# A nanobody against a helical surface of an Arhodomonas phasin

The surface covered by the nanobody lay on a phasin domain-containing protein from Arhodomonas aquaeolei. It was mostly helical, with a short connecting loop, and presented methionine, leucine and aromatic side chains among a few charged ones. All structures, and every verdict on whether binding rose, fell or held, came from computation rather than measurement.

Target sequence: METGPETPSMPRPDWSAMLTPQRELMEAWLGFAEQLTRLHMDTMRRCMELALEETRCMMAVHDERSLQDYWQHQRGFLEELDTTIGQELQGVRSLGERLAREVTHTAPAGEGETRANDAA

Starting nanobody: QVQLQESGGGLVQPGGSLRLSCAASGSSYIILFMGWYRQDPGKGRELVALIFSGGITKYAGSVKGRFTISRDNAKNTVYLEMSSLKPEDTAVYYCNARGVDRRLDPGQFWGQGTQVTVSS

In silico complex, binder last:
């Protein structure tokens, strides 16, 4: 006869079922926080890489040719920085919209209803 | 458009000192770096000193330790302190500024030059 090491004859009340809407809301917030953290860390890493590369390029300038090489790449550096910041802002917007959809259980106002309002 | 106005050149004896100034005026450009060039008659322009907007400075080997470039951000003015001047430093000195406009299009601007003559 095998006895379980922790066999209470009465199961504990299933609080998870009684709290299912709140647990789903908490999971949505935790997912949002995780994804936002990943986004910020990726943006910080990319900005740091850009700053280090720019510093290396400045330190390599020692004559007219190296100055011209540096100068010719500055537009590209600034465009990449602008793109990196723009991607961060768009990512934050996208995560916020996803969170709002998840906390309402329906796809609110995303498609059909929004088009009707725009026609007004 | 950026307009550059140089001043401070002149005649000095070997071992003497001069201070060149370059005042930048105008709008529409963000200046990334400024510098001084010099030109002997019949030759191309030689880079003398650079200062980047972050304060990093660079010097030609022939002037290192004798010349100092600095910037007064409040006056939007760059200075070249020249000491221990030698006859081979005789040249027309030109201020140069390079930057980008609001659309990140590059621009380069020159002053009209100031004569420095080192002679006994």
């Amino acid at each position: 006869m095998e006895t379980g090491p922790e066999t209470p004859s009465m199961p504990r009340p299933d609080w998870s079922a009684m709290l299912t809407p709140q647990r789903e809301l908490m999971e949505a917030w935790l997912g949002f926080a995780e994804q936002l953290t990943r986004l910020h860390m990726d943006t910080m890493r990319r900005c740091m890489e850009l700053a280090l590369e720019e510093t290396r390029c400045m330190m390599a300038v020692h004559d007219e040719r190296s100055l011209q090489d540096y100068w010719q790449h500055q537009r590209g550096f600034l465009e990449e920085l602008d793109t990196t910041i723009g991607q961060e802002l768009q990512g934050v917007r996208s995560l916020g919209e996803r969170l709002a959809r998840e906390v309402t259980h329906t796809a609110p106002a995303g498609e059909g209803e929004t088009r009707a309002n725009d026609a007004a | 458009q950026v307009q550059l106005q140089e001043s401070g050149g002149g005649l000095v004896q070997p071992g003497g000192s001069l201070r060149l100034s370059c005042a930048a005026s105008g709008s529409s450009y963000i200046i990334l770096f400024m510098g001084w060039y010099r030109q002997d008659p019949g030759k191309g322009r030689e880079l003398v000193a650079l200062i980047f907007s972050g304060g990093i400075t660079k010097y030609a080997g022939s002037v290192k330790g004798r010349f100092t470039i600095s910037r007064d951000n409040a006056k939007n003015t760059v200075y070249l302190e020249m000491s221990s001047l030698k006859p081979e430093d005789t040249a027309v000195y030109y201020c140069n500024a390079r930057g980008v406009d609001r659309r990140l299009d590059p621009g380069q601007f020159w002053g009209q030059g100031t004569q420095v003559t080192v002679s006994s």

Numbering ran sequentially along each chain, without an antibody scheme. Every replacement was in the nanobody, and each mutant was built on and compared with the reference, the best design so far.

## The aromatic centre and its CDR3 border

As I read the prediction, F33Y/F52L was a large loss for binding. Nanobody F33 had rested against target L67, Y70 and W71, and F52 against target M58, V61 and Y70. The mutant could not be placed reliably, so neither replacement could be singled out.

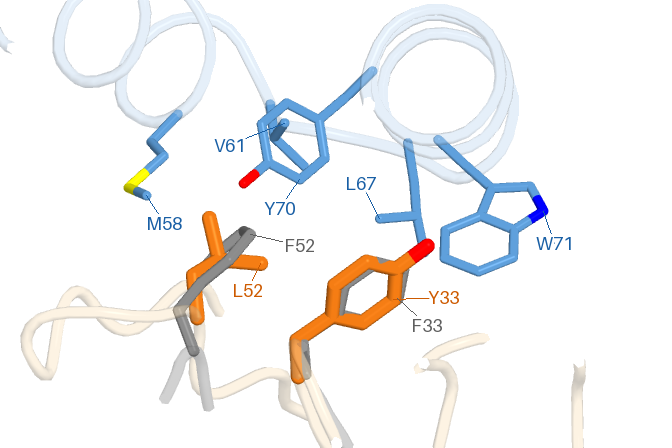
F33Y/F52L near target M58, V61, L67, Y70 and W71, with old side chains gray, new ones orange and target residues blue. Throughout, dashed lines are the polar contacts of just the one model drawn; the text follows the consensus of the predictions, so the two can differ.

In the F52L/R98H mutant, the modelled interaction was strongly disfavoured, and no dependable pose emerged. Nanobody R98 had formed a salt bridge with target E64 and leaned on W71. Histidine, shorter and usually uncharged, would be unlikely to keep that bridge.

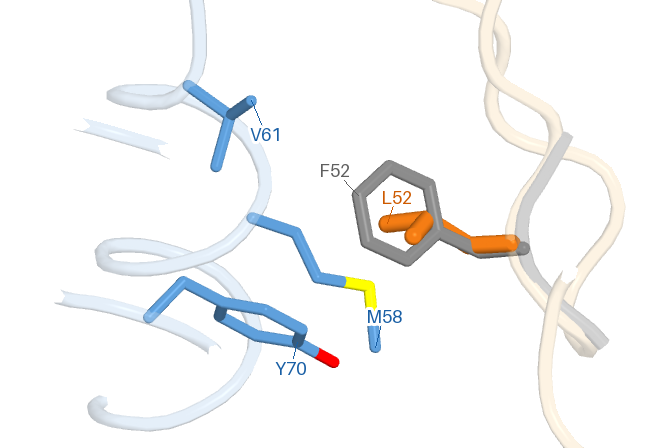
F52L, overlaid on the reference pose, beside target M58, V61 and Y70.

Introducing S28G/R98M/D105E/P106L was predicted to lower binding sharply. Nanobody S28 had made no lasting contact, but R98 and D105 had paired with target E64 and R75, and P106 had lain against W71. Without a credible complex, the fate of these contacts was unknown.

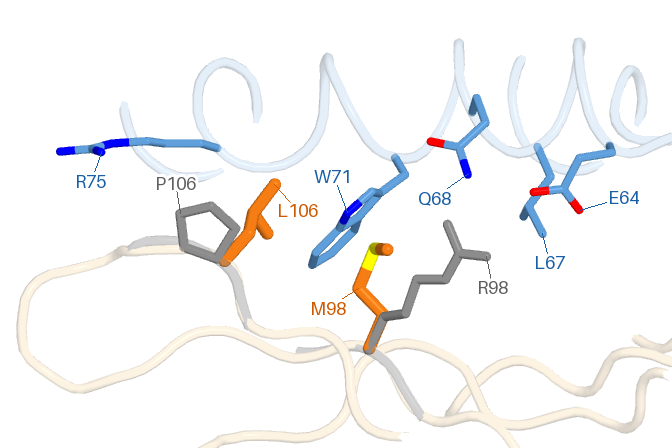
R98M and P106L, overlaid on the reference pose, near target E64, W71 and R75.

What F33M/R103Q did to this binder was lower its computed affinity. M33 still met target L67, Y70 and W71, and position 103 still only grazed target R75. Nanobody R98 gained target L67, while L32 lost Q74. Flexible methionine may have fitted the target's aromatics less well than a flat ring.

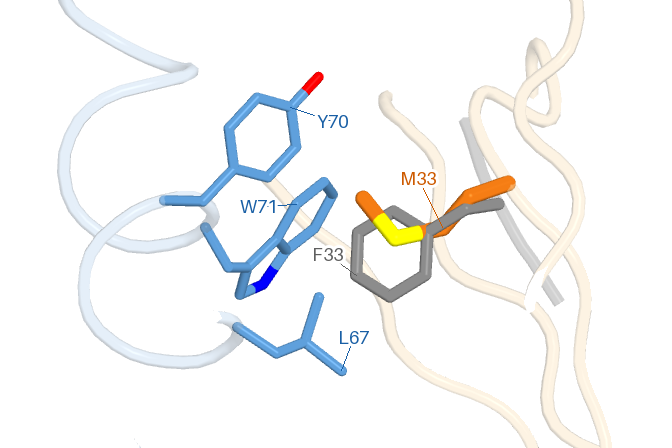
F33M against target L67, Y70 and W71.

By my reading, F52L/P106I was a heavy predicted loss, with no trustworthy pose. It altered both the ring beside target M58, V61 and Y70 and the proline beside target W71. F52L had recurred in mutants that fared badly, though never alone.

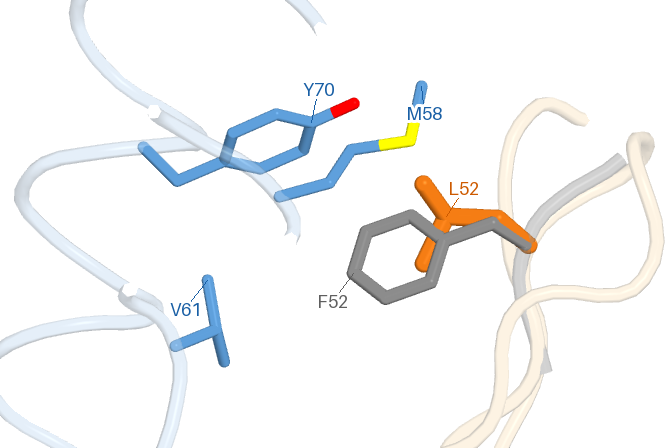
F52L, superimposed on the reference pose, with target M58, V61 and Y70.

## CDR2, CDR3 and the target's methionines

With L50Y/K58V/R98H/G107V, the interaction was predicted to be greatly disfavoured, and the pose was uncertain. Valine could not reproduce the side-chain hydrogen bond from nanobody K58 to the backbone of target M59. Tyrosine and valine also added bulk where L50 had met target L67 and G107 had brushed W71, while R98 was again removed.

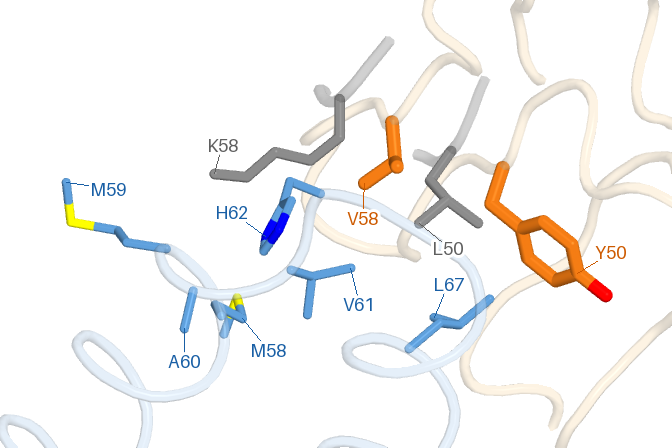
K58V and L50Y near target M58, M59, V61 and L67.

Introducing M34V/S53P/R98M/P106Q was expected to weaken binding severely, and gave no convincing complex. Nanobody M34 and S53 had lacked steady contacts, whereas R98 and P106 had both touched target W71. Disturbing that pair was a plausible but unproven cause.

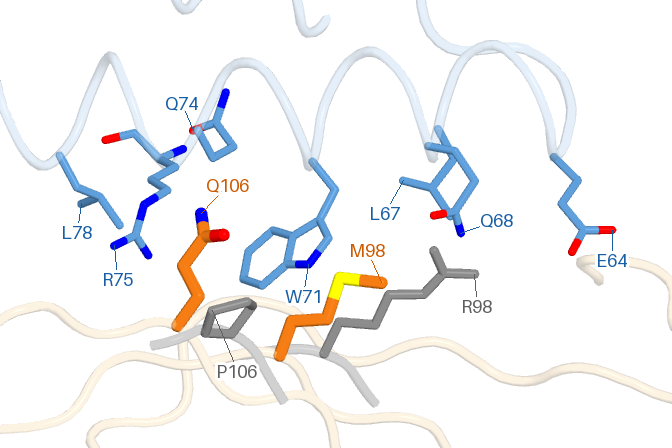
R98M and P106Q near target E64, W71 and R75.

The effect of F33Y/S53P/V100F/P106E was to raise predicted affinity, and this mutant became the reference. Y33 kept the contacts of F33, and P53 lightly touched target M58. Where V100 had reached only target L78, the larger F100 also covered W71, Q74 and R75. E106 stayed against target W71, hydrogen-bonded to it and formed a salt bridge with R75.

Elsewhere, nanobody I56 reached target M59 and L104 gained a backbone hydrogen bond to target R75. The salt bridges of nanobody R98 and D105 disappeared, so neither seemed indispensable. Broader coverage around target W71 probably helped, although no replacement was isolated.

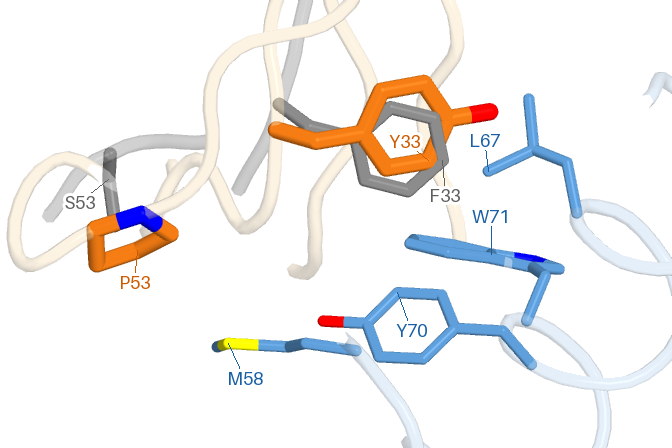
F33Y and S53P with target M58, L67, Y70 and W71.

## CDR1 and the surroundings of target W71

As I interpret the models, L32R/R103G was a gain for binding, and it was carried forward as the reference. L32 had touched target W71 and Q74. R32 kept both, extended to F77 and L78, hydrogen-bonded to Q74, made a backbone hydrogen bond with Y70 and formed a salt bridge with E54. Arginine's long stem and charged tip apparently suited this nonpolar patch with an acidic edge. Position 103 had no steady contact before or after, although an indirect contribution from glycine remained possible.

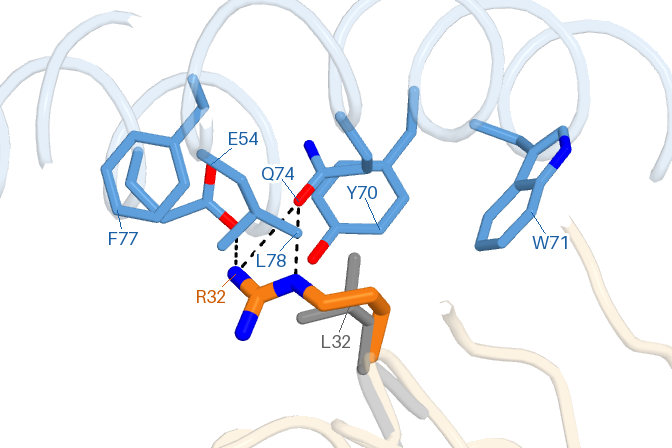
L32R among target E54, Y70, W71, Q74, F77 and L78.

In the P53F/R98H mutant, the computed interaction was disfavoured. Nanobody P53 had by then settled against target M58, which F53 only skimmed, while H98 retained target W71. Nanobody R32 lost its backbone bond with target Y70 and its packing against Q74, and E106 lost its bridge to R75, suggesting a disturbance beyond the replaced positions.

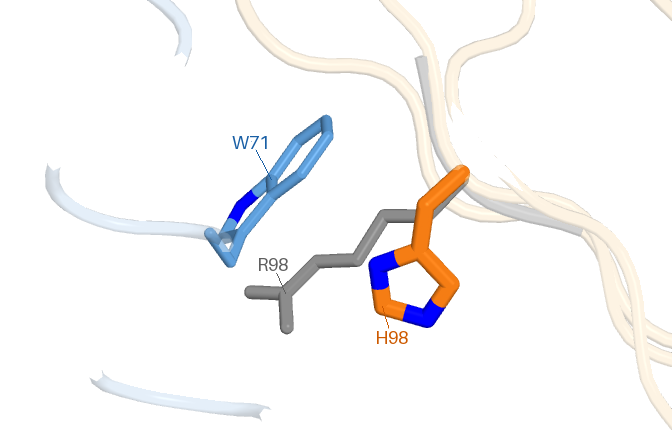
R98H beside target W71.

Introducing Y33R/G99R was predicted to reduce binding drastically, leaving no reliable pose. Y33 had lain on target L67, Y70 and W71, and G99 had just reached W71. Two added positive charges were probably hard to accommodate at this largely nonpolar centre.

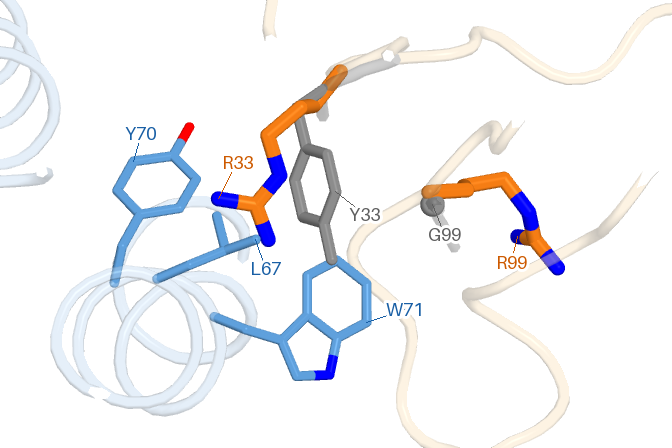
Y33R/G99R, overlaid on the reference pose, near target L67, Y70 and W71.

What R32S/Y33F did was cut the modelled affinity steeply. Of the arginine's partners, S32 retained only target W71, and nanobody E106 lost its salt bridge to target R75. Because F33 touched the same residues as Y33, shortening position 32 was the likelier cause.

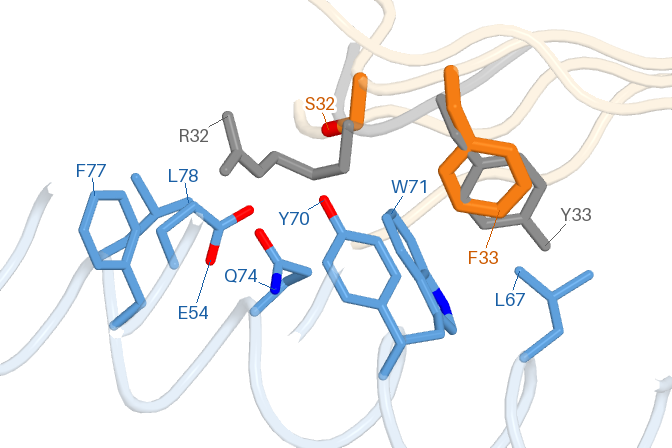
R32S/Y33F with target E54, L67, Y70, W71, Q74, F77 and L78.

## The flanks, from target M58 to L78

To my eye, L50I/F52N/F100I/L104Q made little difference to predicted binding, and the reference stood. I50 added target M58 to L67. N52 gave up target V61 and L67 but kept M58 and hydrogen-bonded to Y70, so a ring was not obligatory here. I100 preserved the contacts of F100, whereas Q104 left target L78 and E79 and merely grazed R75. Nanobody P53 and I56 lost target M58 and M59, respectively. Gains and losses may have cancelled.

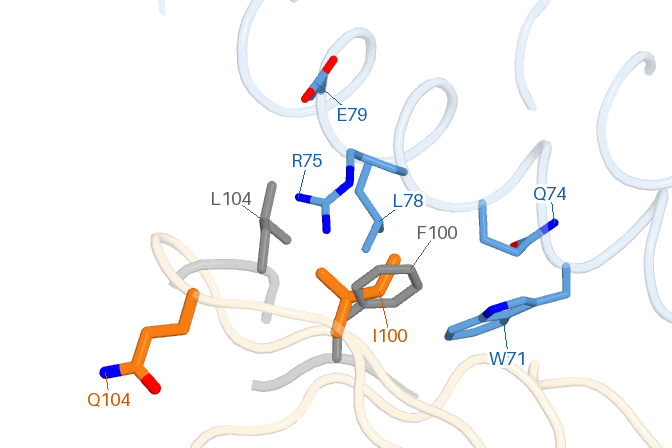
F100I and L104Q near target W71, Q74, R75, L78 and E79.

With R98L/L104M, the interaction was computed to be heavily disfavoured, and no secure placement was found. R98 had touched target W71, and L104 had engaged R75, L78 and E79. Since position 104 had accepted glutamine, suspicion fell on R98L, although the old contacts did not explain so large a drop.

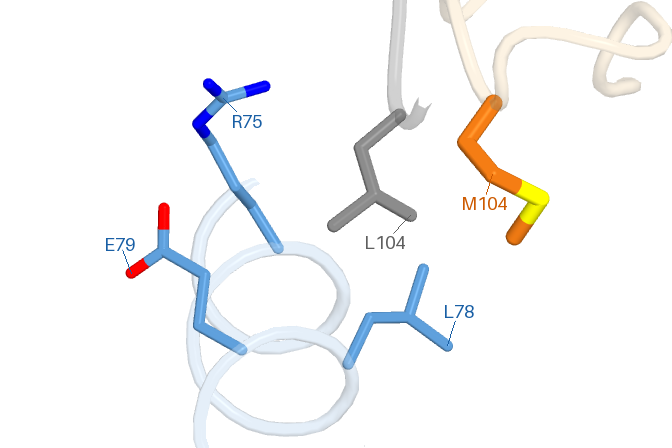
L104M near target R75, L78 and E79.

Introducing Y33V/K58W/G99L/L104I lowered predicted binding. The small V33 kept only target Y70. Nanobody K58 had bonded to the backbone of target M59 and V61; W58 kept the V61 bond and lay against H62. L99, like glycine, scarcely met target W71, and I104 made no steady contact. Nanobody R32 and I56 also lost contacts, and R98 reaching target L67 and regaining its E64 bridge evidently did not compensate.

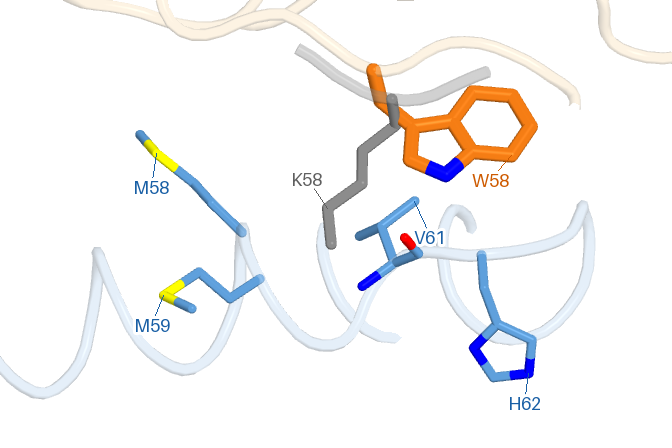
K58W beside target M58, M59, V61 and H62.

The effect of Y33Q/F100V was a large fall in expected affinity, without a dependable pose. Both replacements removed rings that had rested on target W71. Valine had served at position 100 in the starting design, but with less reach, and polar glutamine was probably a poor match for target L67, Y70 and W71.

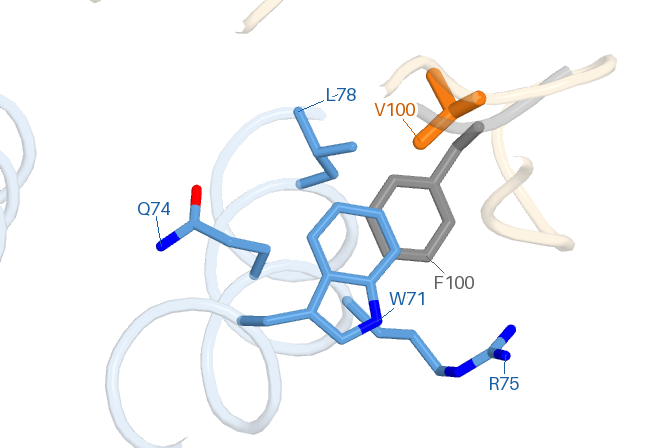
F100V, overlaid on the reference pose, near target W71, Q74, R75 and L78.

## The interface as a whole

The best design carried L32R/F33Y/S53P/V100F/R103G/P106E. It was predicted to bind far better than the starting nanobody, with moderate confidence in its interface.

Final nanobody: QVQLQESGGGLVQPGGSLRLSCAASGSSYIIRYMGWYRQDPGKGRELVALIFPGGITKYAGSVKGRFTISRDNAKNTVYLEMSSLKPEDTAVYYCNARGFDRGLDEGQFWGQGTQVTVSS

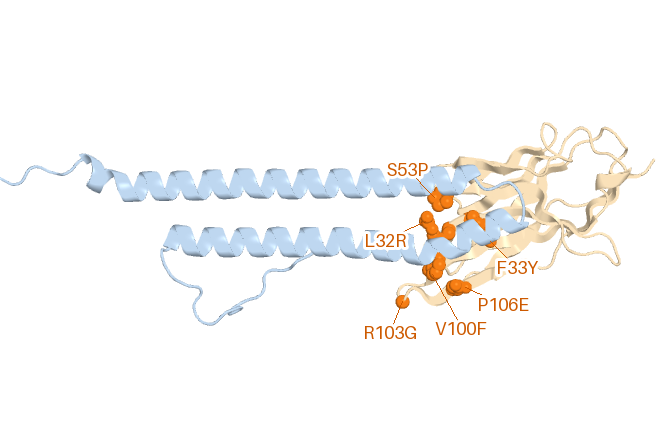
The final complex, with the target pale blue, the nanobody pale orange and side chains that differ from the start as orange spheres.

The predictions favoured a binder that surrounded target W71 and covered the neighbouring L67, Y70 and L78. On the nanobody, this meant an aromatic ring at 33, a large nonpolar side chain such as phenylalanine or isoleucine at 100, and arginine at 32, long enough to reach target E54. Glutamate at 106 complemented target R75, and arginine at 98 was best retained, since every mutant replacing it fared worse.

Towards the target's methionines and loop, the models favoured nonpolar contacts from nanobody L50, F52, P53 and I56, with K58 bonding to the target backbone and Y37 to target E64. Positions 50, 52 and 104 showed some latitude in one combination. The changes to avoid were shortening R32, removing the ring at 33, replacing R98, leucine at 52 and added bulk at 99, though each was tested only alongside other replacements.